# Changes to a minibinder against ribosomal protein bL9

The target was bacterial large ribosomal subunit protein bL9.

Target sequence: MDIVLTKDITPLGKKGDRKSVKNGYFRNFLAPRGLAVRLTPKLLDQINQQRQRIEKRRADMVEKAHEYKEQIEKITLTFERKTTSKDKLYAAITEKQIQEELEKKLKVEMDKEMVRLQVPIKTLGDHEAVIHLTESVSATVKIKVKAL

Starting binder: LLEEIREARRRRKSPLARFFLRALEEYLEEGGDLEFMIRKAAEFHFEFEDDDPEDFDFYMDLFAEIAQKMEEGASEEEIREKFREMLREIESQ

A model of the two together, with the target as the first chain:
């Protein structure tokens, strides 16, 4: 029986792994505890559609990496935040927040963890983030943090 | 209870029975939790997935019963009582 793990199970596998297991193991142990789901034709189609979307997005990024680099390097992302002091933020601006704003500006969906901060953004003023578009193409986006 | 389980394991020739009883011994010797039982059930499946379905399912049901007791928040004494019941079931086979 083919299944997909919904949690890490040592030594069986990690969350999201497709495994072939004995029917009794799935029915009696895994399924009742929500540790796995049966790999149905419908679930397989959903997994394949997700994979195809990711592959298309990566291929588009490879094809257009230099165009995106030029667009990104013209963008300034602006954040407005409350401060604990004149210059210090209550919470650092995260790589996820930067990526979400960049995706809005470019109208493109990006892979996770493309954004890299060299130094955490904890203060007002001007900052930069590096966007890893491909293994060989990176862009620098300008970030401006203003007080509310 | 630990000595009773050890004696039962020494008497059993079935590799499936011996594996299950050894898992109970380890629980009693070192302590355990739900993660311990999940791991032991996965190891059992890996070792015996090609064995007789009825024998495999019998012991897999025992792992599931222990795991359910742990999920319900059963006390250590309730778990030990469950082990005693299982020992009687195994020896009545």
């Amino acid at each position: 029986m083919d299944i997909v793990l919904t949690k890490d199970i040592t030594p069986l596998g990690k969350k999201g792994d497709r495994k072939s297991v004995k029917n009794g193991y799935f029915r009696n142990f895994l399924a009742p505890r929500g540790l796995a789901v049966r790999l149905t034709p419908k679930l397989l189609d959903q997994i394949n559609q997700q994979r195809q979307r990711i592959e298309k997005r990566r291929a588009d990024m490879v094809e257009k990496a230099h165009e995106y680099k030029e667009q990104i390097e013209k963008i300034t992302l602006t954040f407005e935040r409350k401060t604990t002091s004149k210059d210090k933020l209550y919470a650092a601006i995260t790589e996820k927040q930067i990526q979400e704003e960049l995706e809005k500006k470019l109208k493109v969906e990006m892979d996770k963890e493309m954004v890299r901060l060299q130094v955490p953004i904890k203060t007002l003023g001007d900052h930069e983030a590096v966007i890893h578009l491909t293994e060989s193409v990176s862009a620098t986006v300008k970030i401006k943090v203003k007080a509310l | 209870l630990l000595e009773e389980i050890r004696e039962a394991r020494r008497r059993r020739k079935s590799p499936l029975a011996r594996f299950f009883l050894r898992a109970l011994e380890e629980y009693l010797e070192e302590g355990g939790d739900l993660e311990f039982m999940i791991r032991k059930a996965a190891e059992f499946h890996f070792e015996f997935e090609d064995d007789d379905p009825e024998d495999f399912d019998f012991y897999m049901d025992l792992f599931a019963e222990i795991a359910q007791k742990m999920e319900e928040g059963a006390s250590e004494e309730e778990i030990r009582e469950k082990f005693r019941e299982m020992l009687r079931e195994i020896e009545s086979q």

All structures and shifts in binding described here came from computation, not from experiment.

## H45Q/P53D

H45Q/P53D gave a predicted gain over the starting binder and became the baseline. Like the histidine, Q45 rested against target V21 and Y25 and hydrogen-bonded to the K22 backbone. Binder P53 had only grazed K22, whereas D53 formed a salt bridge with it. That charge pair plausibly helped, although the two changes arrived together.

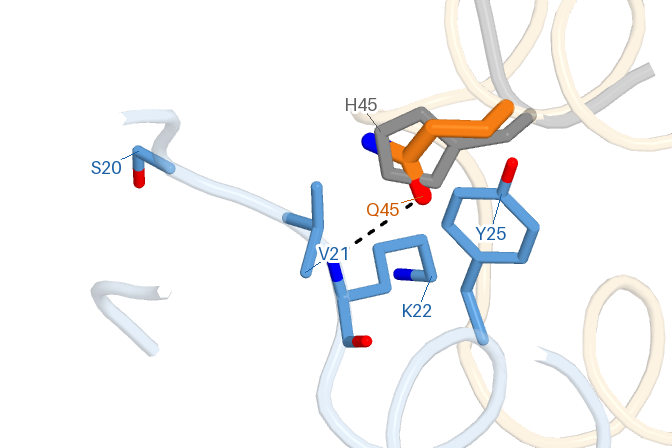
H45Q, with the old side chain in gray, the new one in orange, and target S20, V21, K22 and Y25 in blue. Dashes in these pictures mark polar contacts in a single prediction; the description keeps to bonds found in a majority of the models.

## I38T/A67G

I38T/A67G came out far behind in the prediction. Binder I38 had contacted target I9, F29 and L35, and A67 had lain against target F29 and R33. The mutant could not be placed reliably, perhaps because both changes removed nonpolar surface and glycine tends to loosen helices.

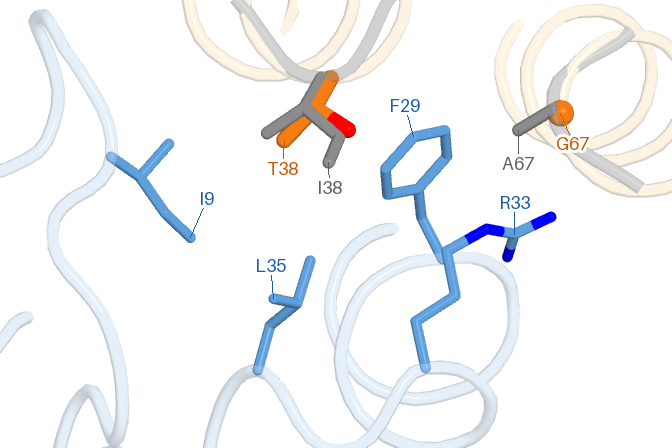
I38T/A67G beside target I9, F29, R33 and L35.

## D57V

D57V was predicted to diminish binding sharply, and no dependable complex emerged. D57, in binder helix 4, had only brushed target G24, so its contacts did not explain the loss.

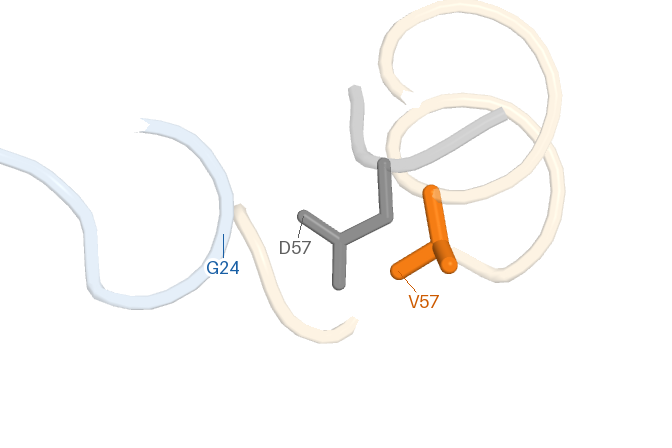
D57V near target G24.

## F56D/D61E

For F56D/D61E, the result was a large predicted loss, with the binding mode unresolved. Binder F56 had leaned on target K22 and Y25, while D61 had hydrogen-bonded to target N28. Replacing a packed ring with a carboxylate was probably costly, though the longer glutamate may also have mattered.

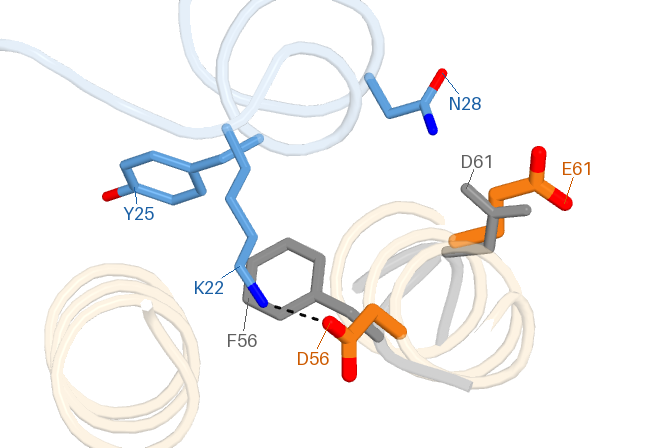
F56D/D61E with target K22, Y25 and N28.

## E49Y/A64F

E49Y/A64F was expected to reduce affinity greatly. Binder loop residue E49 had skimmed target S20 and K22, and the A64 backbone had hydrogen-bonded to target R33. Phenylalanine may have crowded that close approach, but there was no trustworthy model to check.

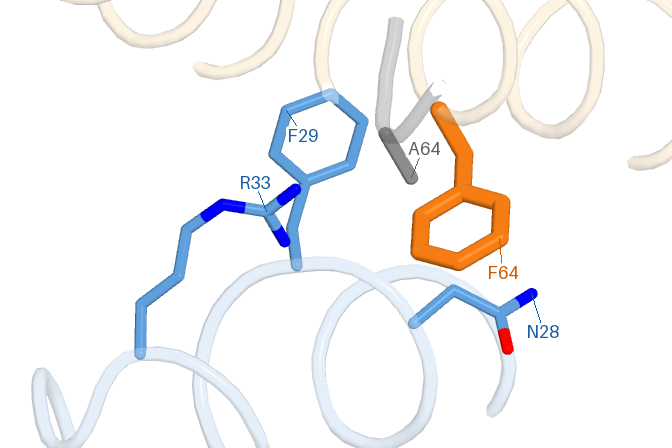
A64F alongside target N28, F29 and R33.

## R39K/D57E

The prediction put R39K/D57E far behind the baseline, without a convincing bound structure. Both changes preserved charge, and the original residues had made only glancing contact, R39 with target T10 and P11 and D57 with target G24. The cause was unclear, though position 57 was again involved.

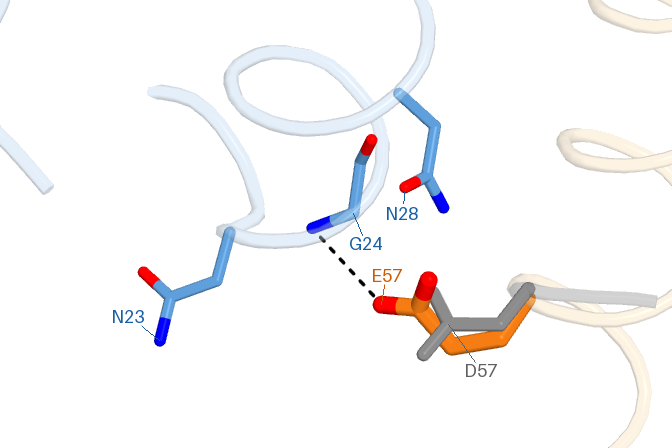
D57E near target N23, G24 and N28.

## F48Y/M60E

F48Y/M60E brought a steep predicted loss and no reliable placement. Binder F48 had scarcely reached target K22, but M60 had nestled against target Y25 and F29. Burying a charge against those rings seemed the likelier problem, although neither change was tested alone.

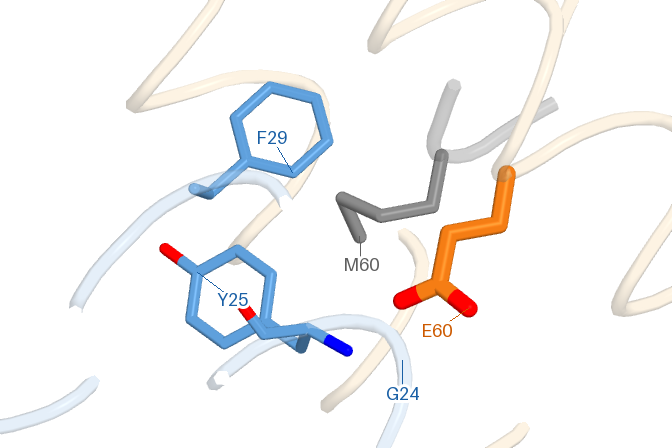
M60E with target G24, Y25 and F29.

## I38T/D52P

I38T/D52P was expected to enhance affinity, and both changes joined the baseline. The smaller T38 kept contact with target F29 but gave up I9 and L35. Binder P52, like the aspartate, hardly met target K22. No new contact explained the gain, though proline may have stiffened the loop. In hindsight, A67G became the stronger suspect in the I38T/A67G loss.

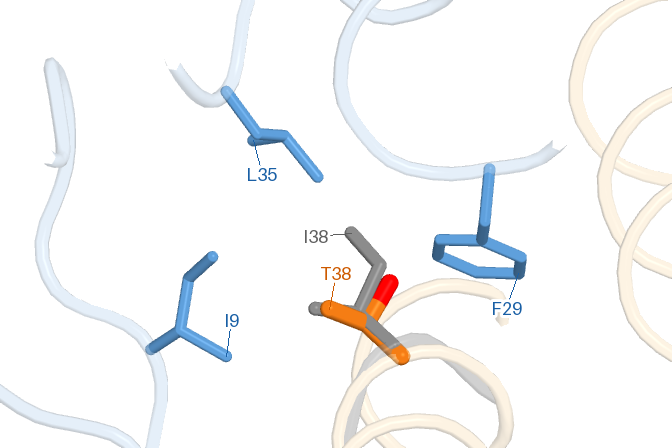
I38T beside target I9, F29 and L35.

## D53Y

D53Y came out behind in the prediction. The salt bridge to target K22 vanished, and tyrosine found no lasting partner. Binder Q45 picked up packing against K22, evidently too little to compensate. This single change supported the value of an acid near that lysine.

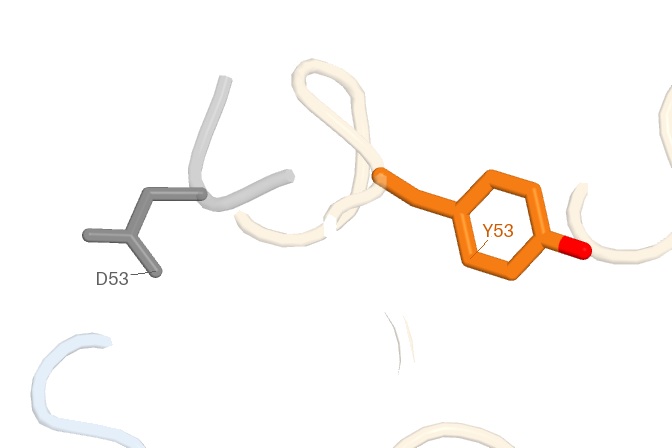
D53Y, with the old binder superimposed on the new pose.

## D57K/E71R

D57K/E71R was predicted to diminish binding severely, leaving the complex uncertain. Binder E71 had packed against target R33 and formed a salt bridge with it, so an arginine there could have been repelled. However, this mutant also replaced D57, near target G24, which had already proved sensitive.

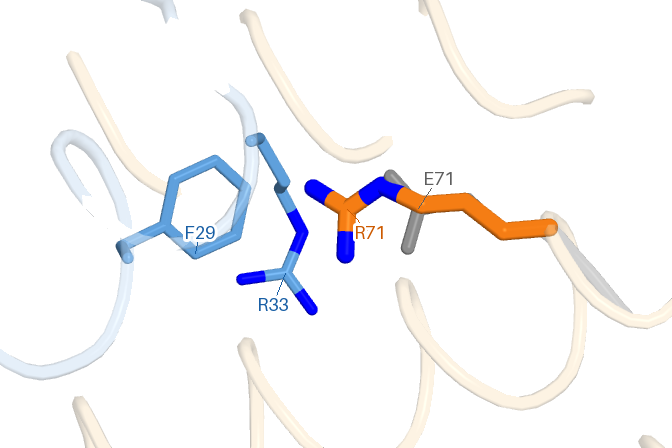
E71R with target F29 and R33, the mutant overlaid on the earlier design's pose.

## M60A

A large predicted loss followed M60A. Methionine had reached target Y25 and F29, whereas alanine kept no consistent contact. Together with F48Y/M60E, this suggested that the aromatic patch needed a long, nonpolar side chain to cover it.

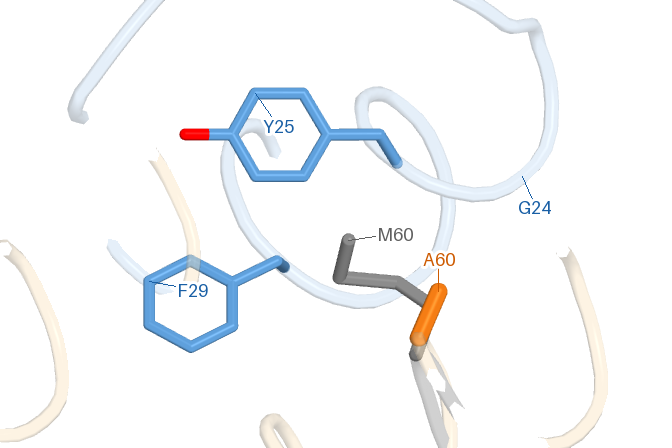
M60A opposite target G24, Y25 and F29.

## Q45I/E49I

Q45I/E49I fell far behind in the prediction and yielded no credible bound arrangement. Binder Q45 had packed against target V21 and Y25 and hydrogen-bonded to the K22 backbone, while E49 had lightly touched target S20 and K22. An isoleucine side chain cannot make that hydrogen bond, which may explain part of the loss.

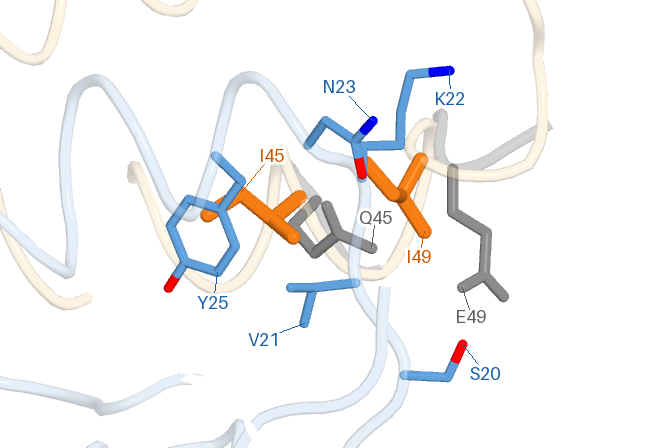
Q45I/E49I overlaid on the earlier design's pose, with target S20, V21, K22, N23 and Y25.

## Q45H/E49A

Q45H/E49A left predicted binding about level and was not adopted. H45 retained the contacts with target V21 and Y25 and the bond to the K22 backbone, and also packed against K22. Binder A49 made a backbone hydrogen bond to that lysine. Histidine and glutamine thus both seemed suitable at position 45, pointing to P53D as the likelier source of the first gain.

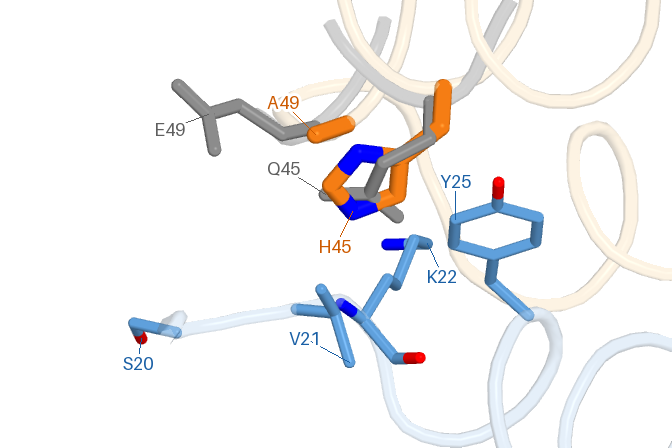
Q45H/E49A with target S20, V21, K22 and Y25.

## E43D/A67V

E43D/A67V was expected to reduce affinity drastically, and its placement was unreliable. Binder E43 had rested on target P11, and A67 on target F29 and R33. Aspartate may have been too short, or branched valine may have fitted poorly in a snug helical site.

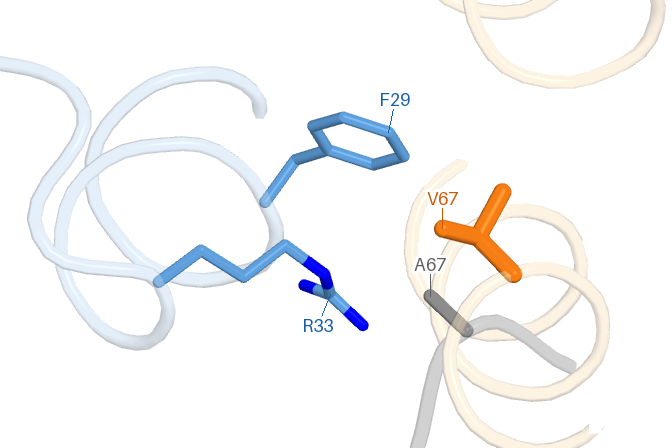
A67V next to target F29 and R33.

## F46L

F46L was predicted to boost binding and was carried into the baseline. The phenylalanine in binder helix 3 had made no persistent contact, but leucine settled against target P11 and L12. Its smaller, nonplanar side chain probably matched this hydrophobic loop better.

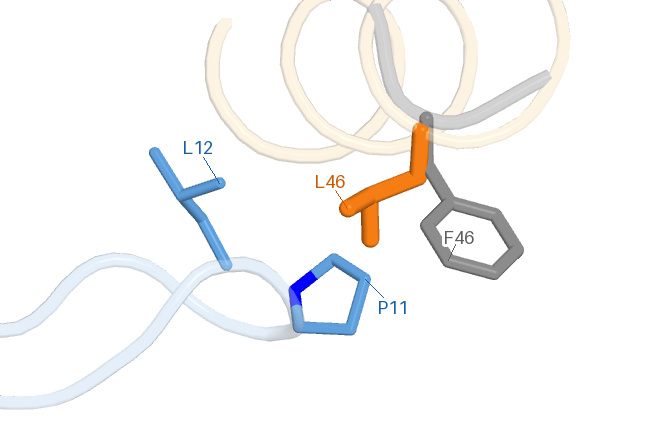
F46L with target P11 and L12.

## A41Y/E71D

With A41Y/E71D came a heavy predicted loss and no well-defined complex. Binder A41 had sat against target F29, where tyrosine probably lacked room. Shortening binder E71 could also have strained its salt bridge with target R33.

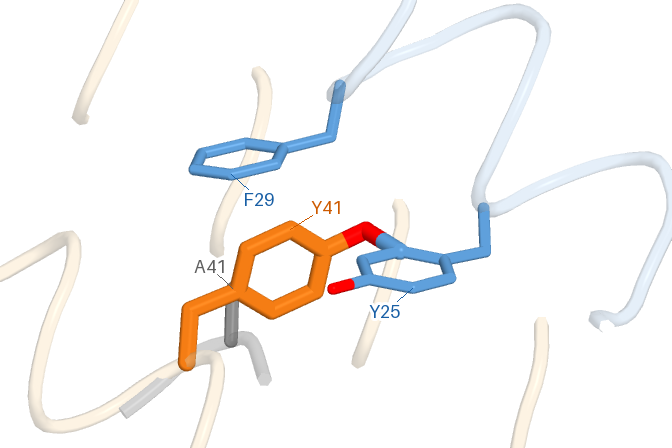
A41Y beside target Y25 and F29.

## D61S

D61S made little difference to predicted affinity, so the baseline stood. The hydrogen bond to target N28 gave way to a faint contact, suggesting that it had contributed little, as is common when water can replace a polar partner.

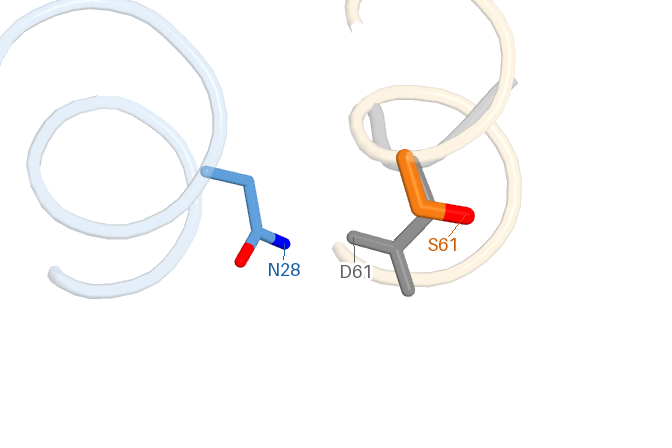
D61S near target N28.

## E4R/D61S

E4R/D61S came out roughly even in the prediction and was not kept. Position 4, in binder helix 1, made no stable target contact with either side chain, and S61 again only grazed target N28.

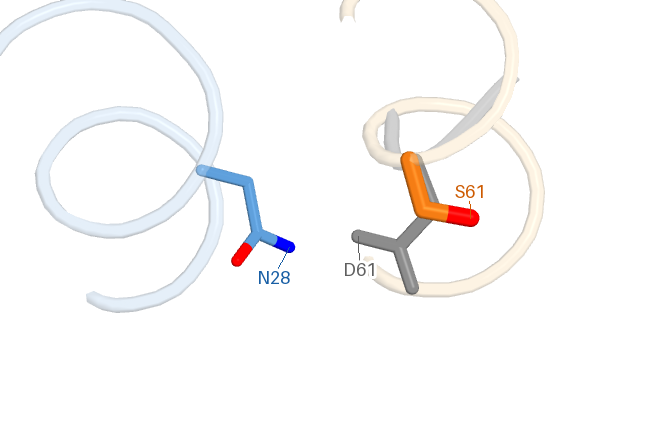
D61S in the double mutant, with target N28.

## The resulting design and what the target favored

The best design carried I38T/H45Q/F46L/D52P/P53D. It came out far ahead of the starting binder in the prediction, with a confidently modelled interface.

Final binder: LLEEIREARRRRKSPLARFFLRALEEYLEEGGDLEFMTRKAAEFQLEFEDDPDEDFDFYMDLFAEIAQKMEEGASEEEIREKFREMLREIESQ

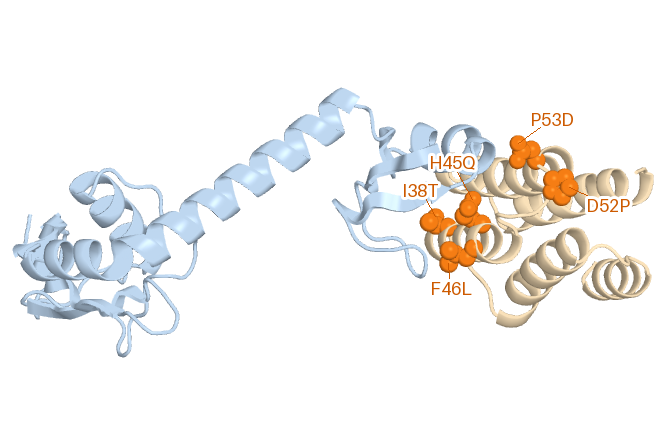
The whole final complex, with the target in pale blue, the binder in pale orange and the side chains that differ from the start as orange spheres.

The predictions favored nonpolar cover for target Y25 and F29, supplied by binder F56, M60 and F63, with the clearest evidence for a long side chain at 60. They also favored leucine at binder position 46, facing target P11 and L12. Alanine appeared to suit binder positions 41, 64 and 67, although each was changed only in double mutants.

Around that core, the favored binder had an acid at 53 for target K22, and glutamine or histidine at 45 to bond with the same lysine's backbone. It also retained E71 opposite target R33, while position 61 accepted serine. The predictions argued against shrinking or charging the hydrophobic core, adding bulk at the close-fitting alanines, and replacing binder D57, whose importance the contacts never explained.